Designing a minibinder for a four helix bundle protein

Near the end of our target's chain sits a lysine, and the starting binder meets it with both a salt bridge and backbone hydrogen bonds. That lysine marks one edge of a long, largely helical site on a four helix bundle protein from Occallatibacter riparius.

Here is the target: MDLSEAVYKLTVDFPNSELFGLTNQLRRASVSTASNIAEGYGKCTRGEYVQFLGHARGSNFEVQTQLMLPKRLKFGSDQHRQNAERLSDEVSRMLVAIMTKLRK

And here is the starting binder, 83 residues in three helices: SLSAVEHAIETYKEILELLKEIYNTDDMDEIGKLLAKILVKAFKIEALMEVEAQGGKDADKVVKEFEKVEEEVDKAIEEKENQ

The predicted pose of the binder on its target:
């Protein structure tokens, strides 16, 4: 199985629409970018990688927001919330650093 | 068993390590391989957060399905490296 097929299966083999109720637009954009990356090993331009990283950065911010909304996520542990905040900040900083490097 | 939130946190740690690898290489083929792995993990986190929003009941099912996808991606990467 090639990478393009693996990414495609991720989007069509999931149980019913509730697992993808977050945003259909986010999912579609992720699949399009991932399909380009998976199919174009060495064919992807630096701009396409920057686009993917920008999308991933947006997704990271949305997950951080959901982890910080206690009434929706039933956060019971300050340790889990603090870990999620720290990791999300590190991921965001790394995404920016990589995007900056690739734009050169 | 781990909750959806705990699984998401562990998956974030895996993504961070892959991003460090991307930062430390100039090989565009390696970057593409690492981004494909990160994408699957990003989808896993989104699915886990949806499970948590729906009450957390199906976290283990999501993890099991994503283990299959991650194995398929790893195999596809391995096959390309052997060409």
């Amino acid at each position: 199985m090639d990478l393009s097929e693996a990414v495609y299966k991720l989007t069509v083999d999931f149980p019913n629409s509730e697992l993808f109720g977050l945003t259909n637009q986010l999912r579609r954009a992720s699949v399009s970018t991932a399909s380009n990356i998976a199919e174009g090993y060495g064919k992807c331009t630096r701009g396409e990688y920057v686009q993917f990283l920008g999308h991933a950065r947006g997704s990271n911010f949305e997950v951080q927001t959901q982890l910080m909304l206690p009434k929706r996520l039933k956060f019971g542990s300050d340790q889990h919330r603090q870990n999620a905040e720290r990791l999300s900040d590190e991921v965001s900083r790394m995404l920016v650093a990589i995007m900056t490097k690739l734009r050169k | 068993s781990l909750s959806a939130v705990e699984h998401a946190i562990e998956t974030y740690k895996e993504i961070l390590e892959l991003l460090k690898e991307i930062y430390n290489t100039d090989d565009m083929d390696e970057i593409g391989k690492l981004l494909a792995k990160i994408l699957v993990k990003a989808f896993k986190i989104e699915a886990l957060m949806e499970v948590e929003a729906q009450g957390g009941k199906d976290a283990d099912k999501v993890v099991k399905e994503f283990e299959k996808v991650e194995e398929e991606v790893d195999k596809a990467i391995e096959e390309k490296e052997n060409q």

Every structure and outcome here is computed, so these are a model's forecasts of binding, with nothing measured.

The lysine is target Lys101. Nearby, the binder's first helix lays leucines against target Val91, Met94 and Ile98, while its second helix covers target Tyr49, Phe52 and Leu53. We compare each candidate with the parent, meaning the best design so far.

We begin with I22D and A36S, and the candidate is less likely to bind, by the model. In the parent, binder Ile22 on the first helix rests against target Ile98, and Ala36 on the second grazes target Ile37. The candidate has no reliable placement, so we cannot inspect new contacts. A charge against isoleucine is a plausible cost, but the serine may contribute too.

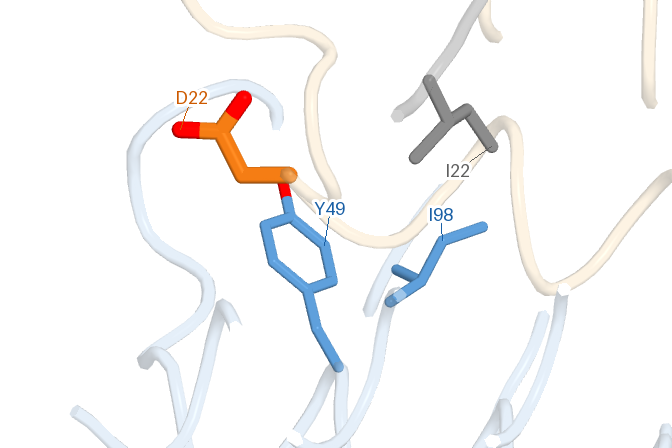
I22D overlaid on the parent's pose near target Tyr49 and Ile98, with the old side chain gray, the new one orange and target residues blue. Throughout, dashed lines are the polar contacts of just the one model drawn; the text follows the consensus of the predictions, so the two can differ.

Next come E52R and V62I, which leave predicted affinity about the same. Binder position 52, on the second helix, trades a glancing contact with target Leu73 for a spot near Arg81, a like charge. Position 62, on the third helix, loses its faint touch on target Leu19. Neither finds a useful partner.

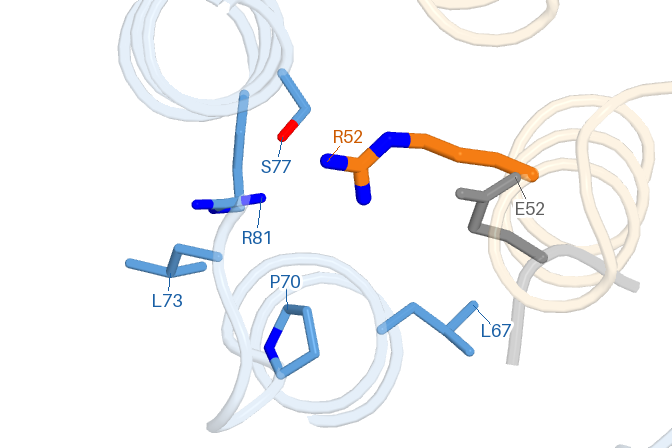
E52R, with target Leu73 and Arg81 among the residues shown.

L19Q with K33H is expected to reduce affinity. The parent's Leu19, on the first helix, nestles among target Val91, Met94, Leu95 and Ile98, and its Lys33 lies against target Tyr41. The model cannot place this candidate with confidence. A polar amide in that greasy patch is the likelier culprit, though the two mutations are not separated.

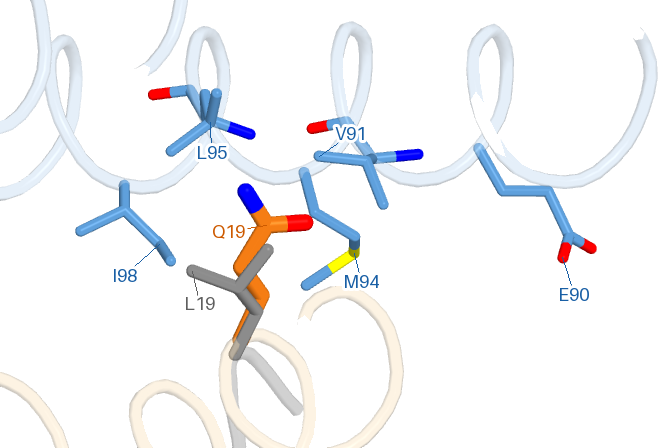
L19Q overlaid on the parent's pose, beside target Val91, Met94, Leu95 and Ile98.

With L39I and F66Y, the predicted chance of binding hardly moves. Isoleucine on the binder's second helix keeps the leucine's contact with target Phe52 and adds Ile37. On the third helix, tyrosine brushes target Leu26, Arg27 and their neighbors, where phenylalanine had no stable partner. Both swaps are conservative, and the extra contacts bring no evident gain.

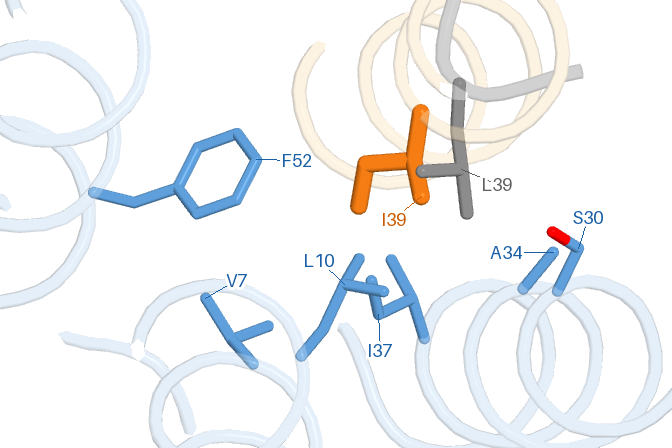
L39I among target residues including Ile37 and Phe52.

E50D and K80H make no real difference to modelled affinity. The shorter aspartate on the binder's second helix leaves target Leu22 and just reaches Gln25. On the third helix, histidine gives up the lysine's hydrogen bond to the backbone of target Ala38 and only skims Tyr41. Those original contacts appear dispensable.

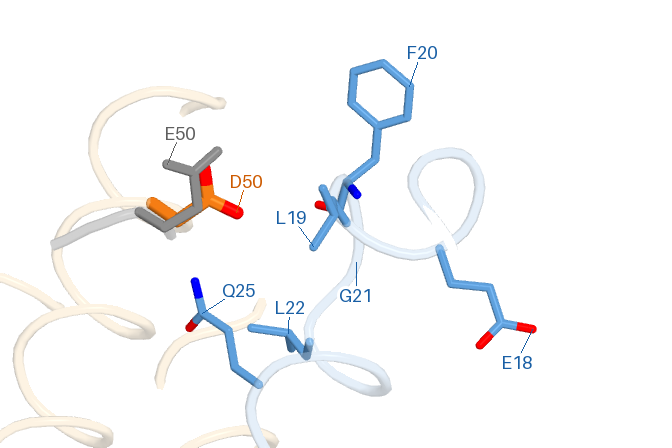
E50D near target Leu22 and Gln25.

The pair E6R and F66L also ties with the parent in the model. Binder Glu6, on the first helix, hydrogen bonds to target His80 and packs against it, and arginine does neither. Leu66 picks up target Phe14. Either the histidine contact matters little, or the leucine makes up for it.

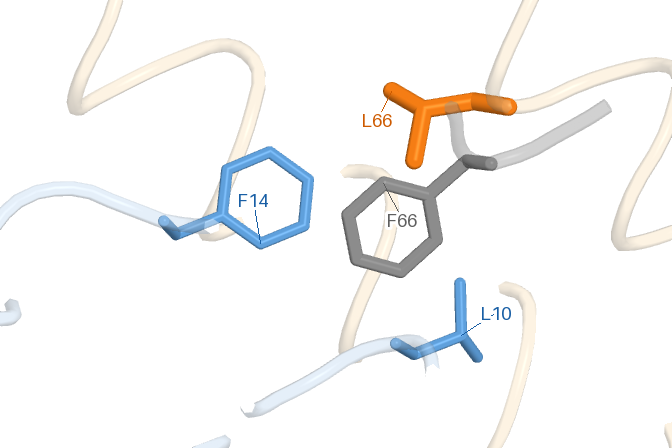
F66L beside target Leu10 and Phe14.

Now G32E and L39F: by the model, this candidate is less likely to bind. Both sit on the binder's second helix, where Gly32 lies close to target Tyr41 and Tyr49, and Leu39 meets Phe52. No trustworthy pose emerges. Glutamate adds bulk and charge where there was no side chain, and a rigid ring may fit poorly where leucine and isoleucine fit. Either could be responsible.

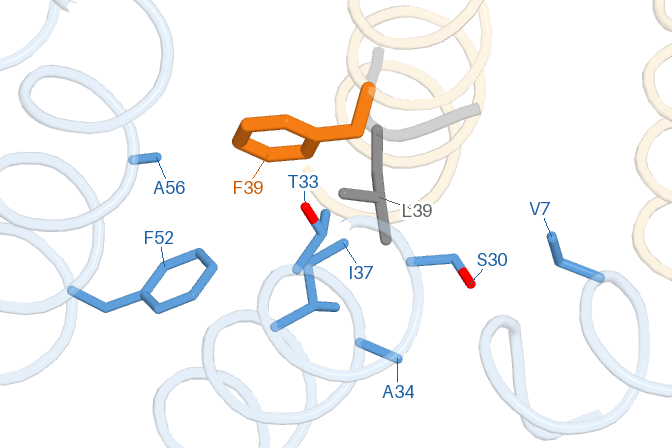
L39F among target Thr33, Ile37, Phe52 and neighboring residues.

D26N, on its own, leaves expected affinity unchanged. This residue is in the loop joining the binder's first two helices, and its salt bridge to target Lys101 becomes a hydrogen bond. So a neutral acceptor seems to serve as well as a charge.

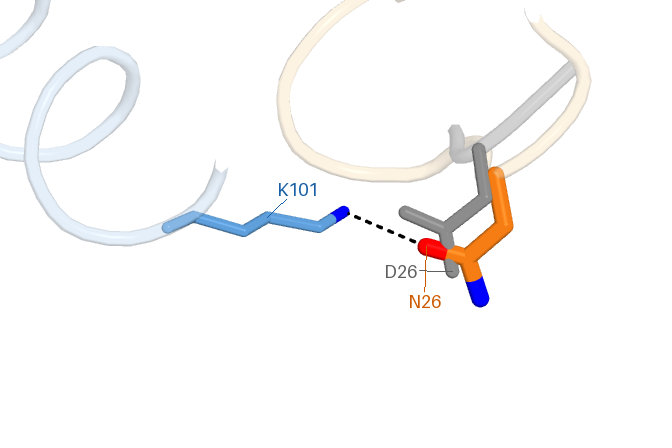
D26N next to target Lys101.

V62F is about as likely to bind as the parent, the model says. Valine on the binder's third helix only grazes target Leu19, whereas phenylalanine packs against Phe14. Aromatic rings often pair well, but this contact does not explain the flat result.

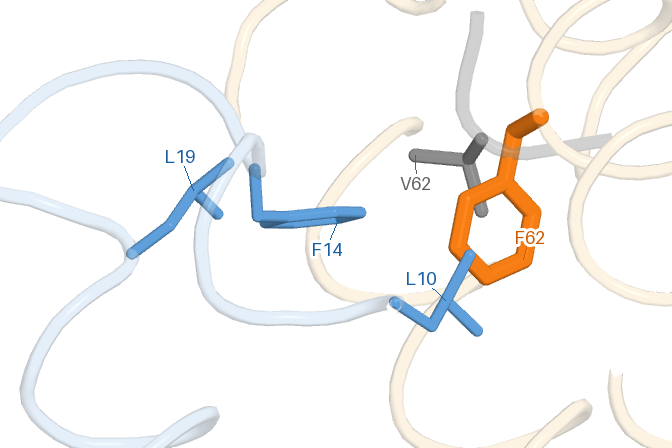
V62F with target Leu10, Phe14 and Leu19.

Combining E6D and F66M gives no appreciable change in predicted affinity. Binder Asp6 keeps the hydrogen bond to target His80 but loses the packing. Met66 settles against target Leu26, as does binder Phe43. Position 66 has now taken tyrosine, leucine and methionine, each alongside another mutation, with no sign of a preference.

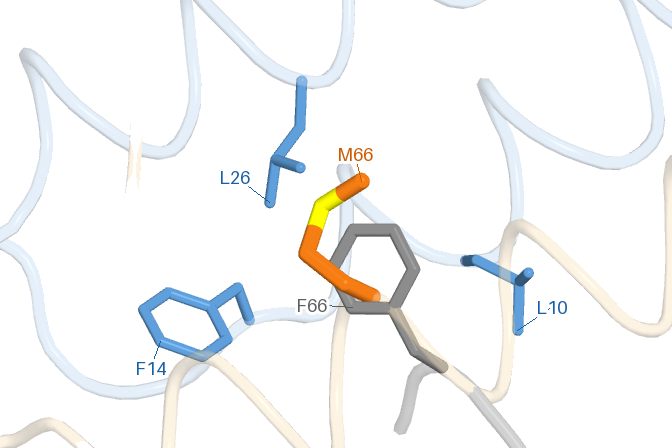
F66M with target Leu10, Phe14 and Leu26.

For E6N, the prediction again stays level. Asparagine makes only light contact with target His80, and the glutamate's hydrogen bond is gone. Since this mutation comes alone, it is better evidence that the binder can spare that bond.

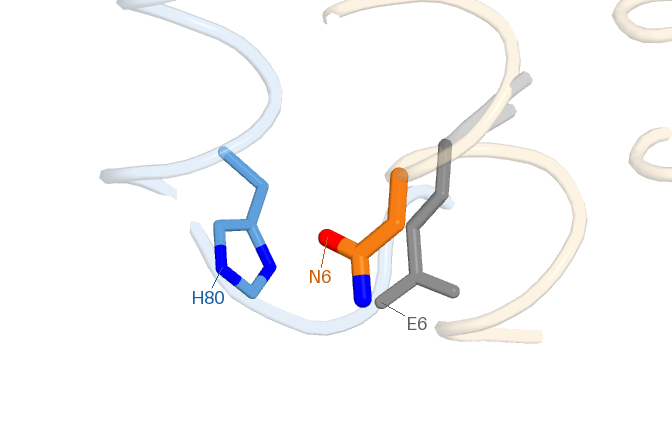
E6N beside target His80.

K33R neither enhances nor reduces expected affinity. Arginine keeps the positive charge on the binder's second helix, but leaves target Tyr41 and only grazes Ile37. Apparently the lysine's contact with that tyrosine carries little weight.

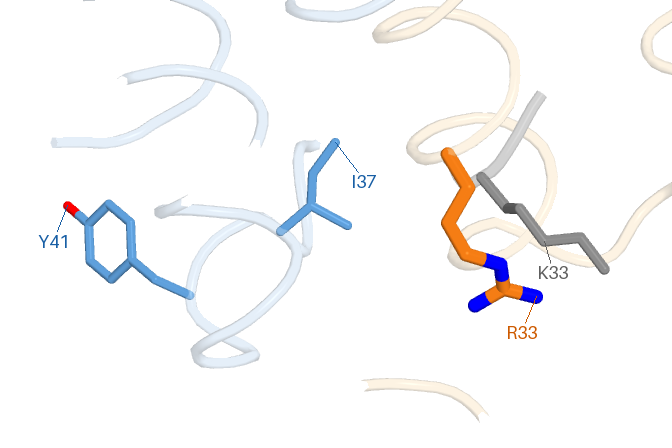
K33R near target Ile37 and Tyr41.

Then we have K20V with A42Q, which is expected to enhance affinity greatly. On the binder's first helix, valine brushes target Met94 just as lysine did. On the second, Ala42 had no lasting contact, and glutamine reaches lightly to target Ala56, Ser59 and Asn60. Elsewhere, binder Tyr12 stops packing on target Asn60 and gains a hydrogen bond to Ser88, while Ile9 gains Leu87. An amide suits serine and asparagine neighbors and may help seat the helices. Still, such light contacts do not fully explain so large a gain, and we cannot credit either mutation alone. Both go forward in the new parent.

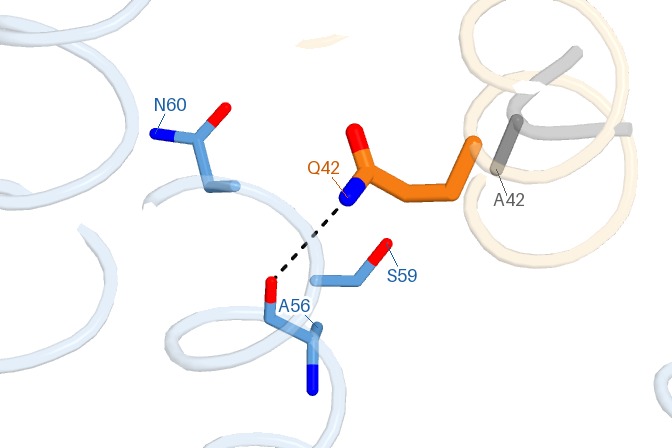
A42Q with target Ala56, Ser59 and Asn60.

Against that parent, E6T with D26Y is far less likely to bind, by the model. Binder Glu6 had been resting on target His80, and Asp26 pairing with Lys101; now there is no dependable pose. Earlier candidates tolerated several residues at position 6, so suspicion falls on the tyrosine, perhaps too bulky for a loop where aspartate and asparagine fit. But threonine, which favors helices less than glutamate does, may share the blame.

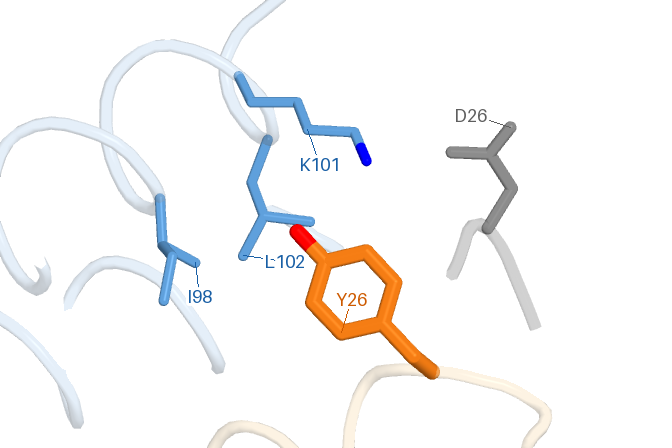
D26Y overlaid on the parent's pose, near target Ile98, Lys101 and Leu102.

K13E and K61L hold predicted affinity steady. On the binder's first helix, glutamate lies against target Leu87 as lysine did, suggesting that the contact uses the side chain's carbon stem, whatever its charge. On the third helix, leucine loses the lysine's slight touch on target Pro15.

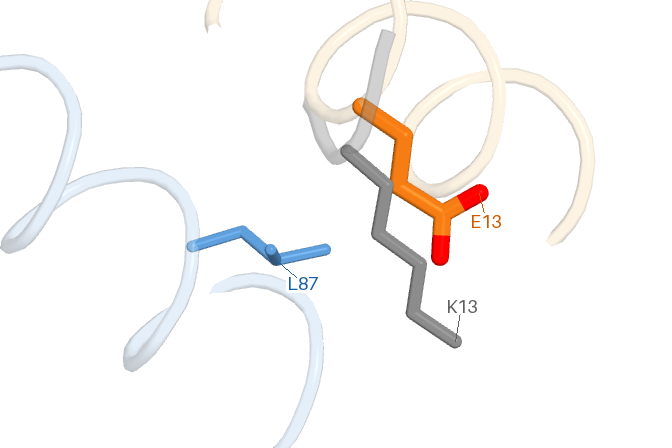
K13E beside target Leu87.

The model makes V5A more likely to bind. Valine, near the start of the binder's first helix, packs against target His80 in the parent. Alanine keeps that contact and adds Phe75, on a target loop. Binder Ala8, Met49 and Glu52 also gain Phe75, although Tyr12 loses its hydrogen bonds to target Asn60 and Ser88. The smaller side chain probably lets two binder helices close around the ring. This candidate becomes the parent.

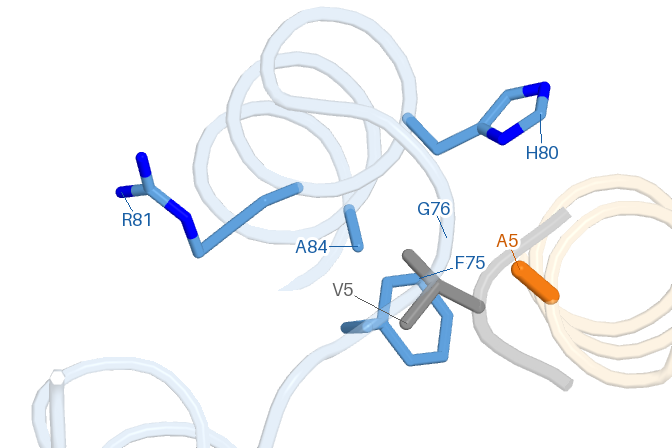
V5A with target Phe75, His80 and nearby residues.

L39M together with E52L is expected to enhance affinity. In the parent, binder Leu39 now contacts target Thr33 and Ala56; flexible methionine keeps Thr33 and trades Ala56 for Ile37. Binder Glu52 lies on target Phe75 and hydrogen bonds to the backbone of Gly76; leucine drops that bond and packs against both Leu73 and Phe75. Binder Gln42 also shifts its hydrogen bond from the backbone of target Ala56 to Ser59, and Tyr12 regains its bond to Asn60. A nonpolar side chain plausibly suits that greasy loop better than either charge tried, though the gain belongs to the pair. We keep both.

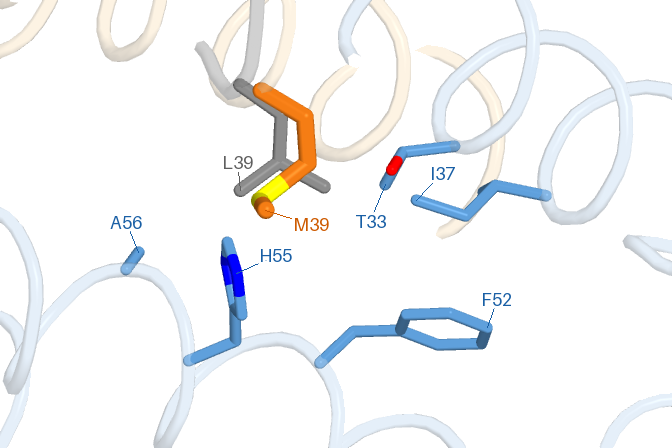
L39M among target Thr33, Ile37, Phe52, His55 and Ala56.

That candidate is the best overall. It carries V5A, K20V, L39M, A42Q and E52L, has a confidently modelled interface, and is predicted to be far more likely to bind than the starting design.

Its sequence is: SLSAAEHAIETYKEILELLVEIYNTDDMDEIGKLLAKIMVKQFKIEALMEVLAQGGKDADKVVKEFEKVEEEVDKAIEEKENQ

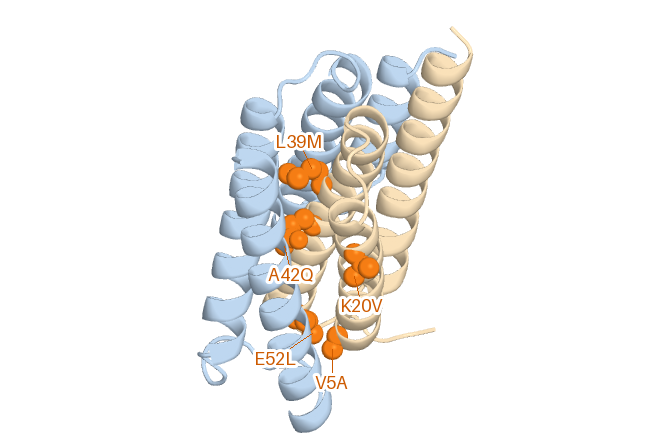
The final complex, with the target pale blue, the binder pale orange and the side chains that differ from the start as orange spheres.

So what does this target want? The predictions favor nonpolar cover along the site: binder Leu16, Leu19, Ile22 and Tyr23 over the stretch from target Val91 to Ile98, and Leu35 against target Tyr49, Phe52 and Leu53. Around target Phe75, they favor a small residue at binder position 5, with Met49 and Leu52 alongside. In the middle, the favored design has Tyr12 and Gln42 hydrogen bonding to target Asn60 and Ser59, and a nonaromatic, hydrophobic residue at position 39. It also has Val20, whose own contribution is unresolved. Facing target Lys101, a compact acceptor at position 26 appears sufficient, while binder positions 6, 13, 62 and 66 show little preference in the level comparisons.

The predictions argue against polar residues at binder positions 19 and 22, a bulky charged residue at 32, and aromatic rings at 26 and 39. Each of those warnings rests on a pair of mutations, so hold them more loosely than the preference for alanine at position 5, which is tested alone.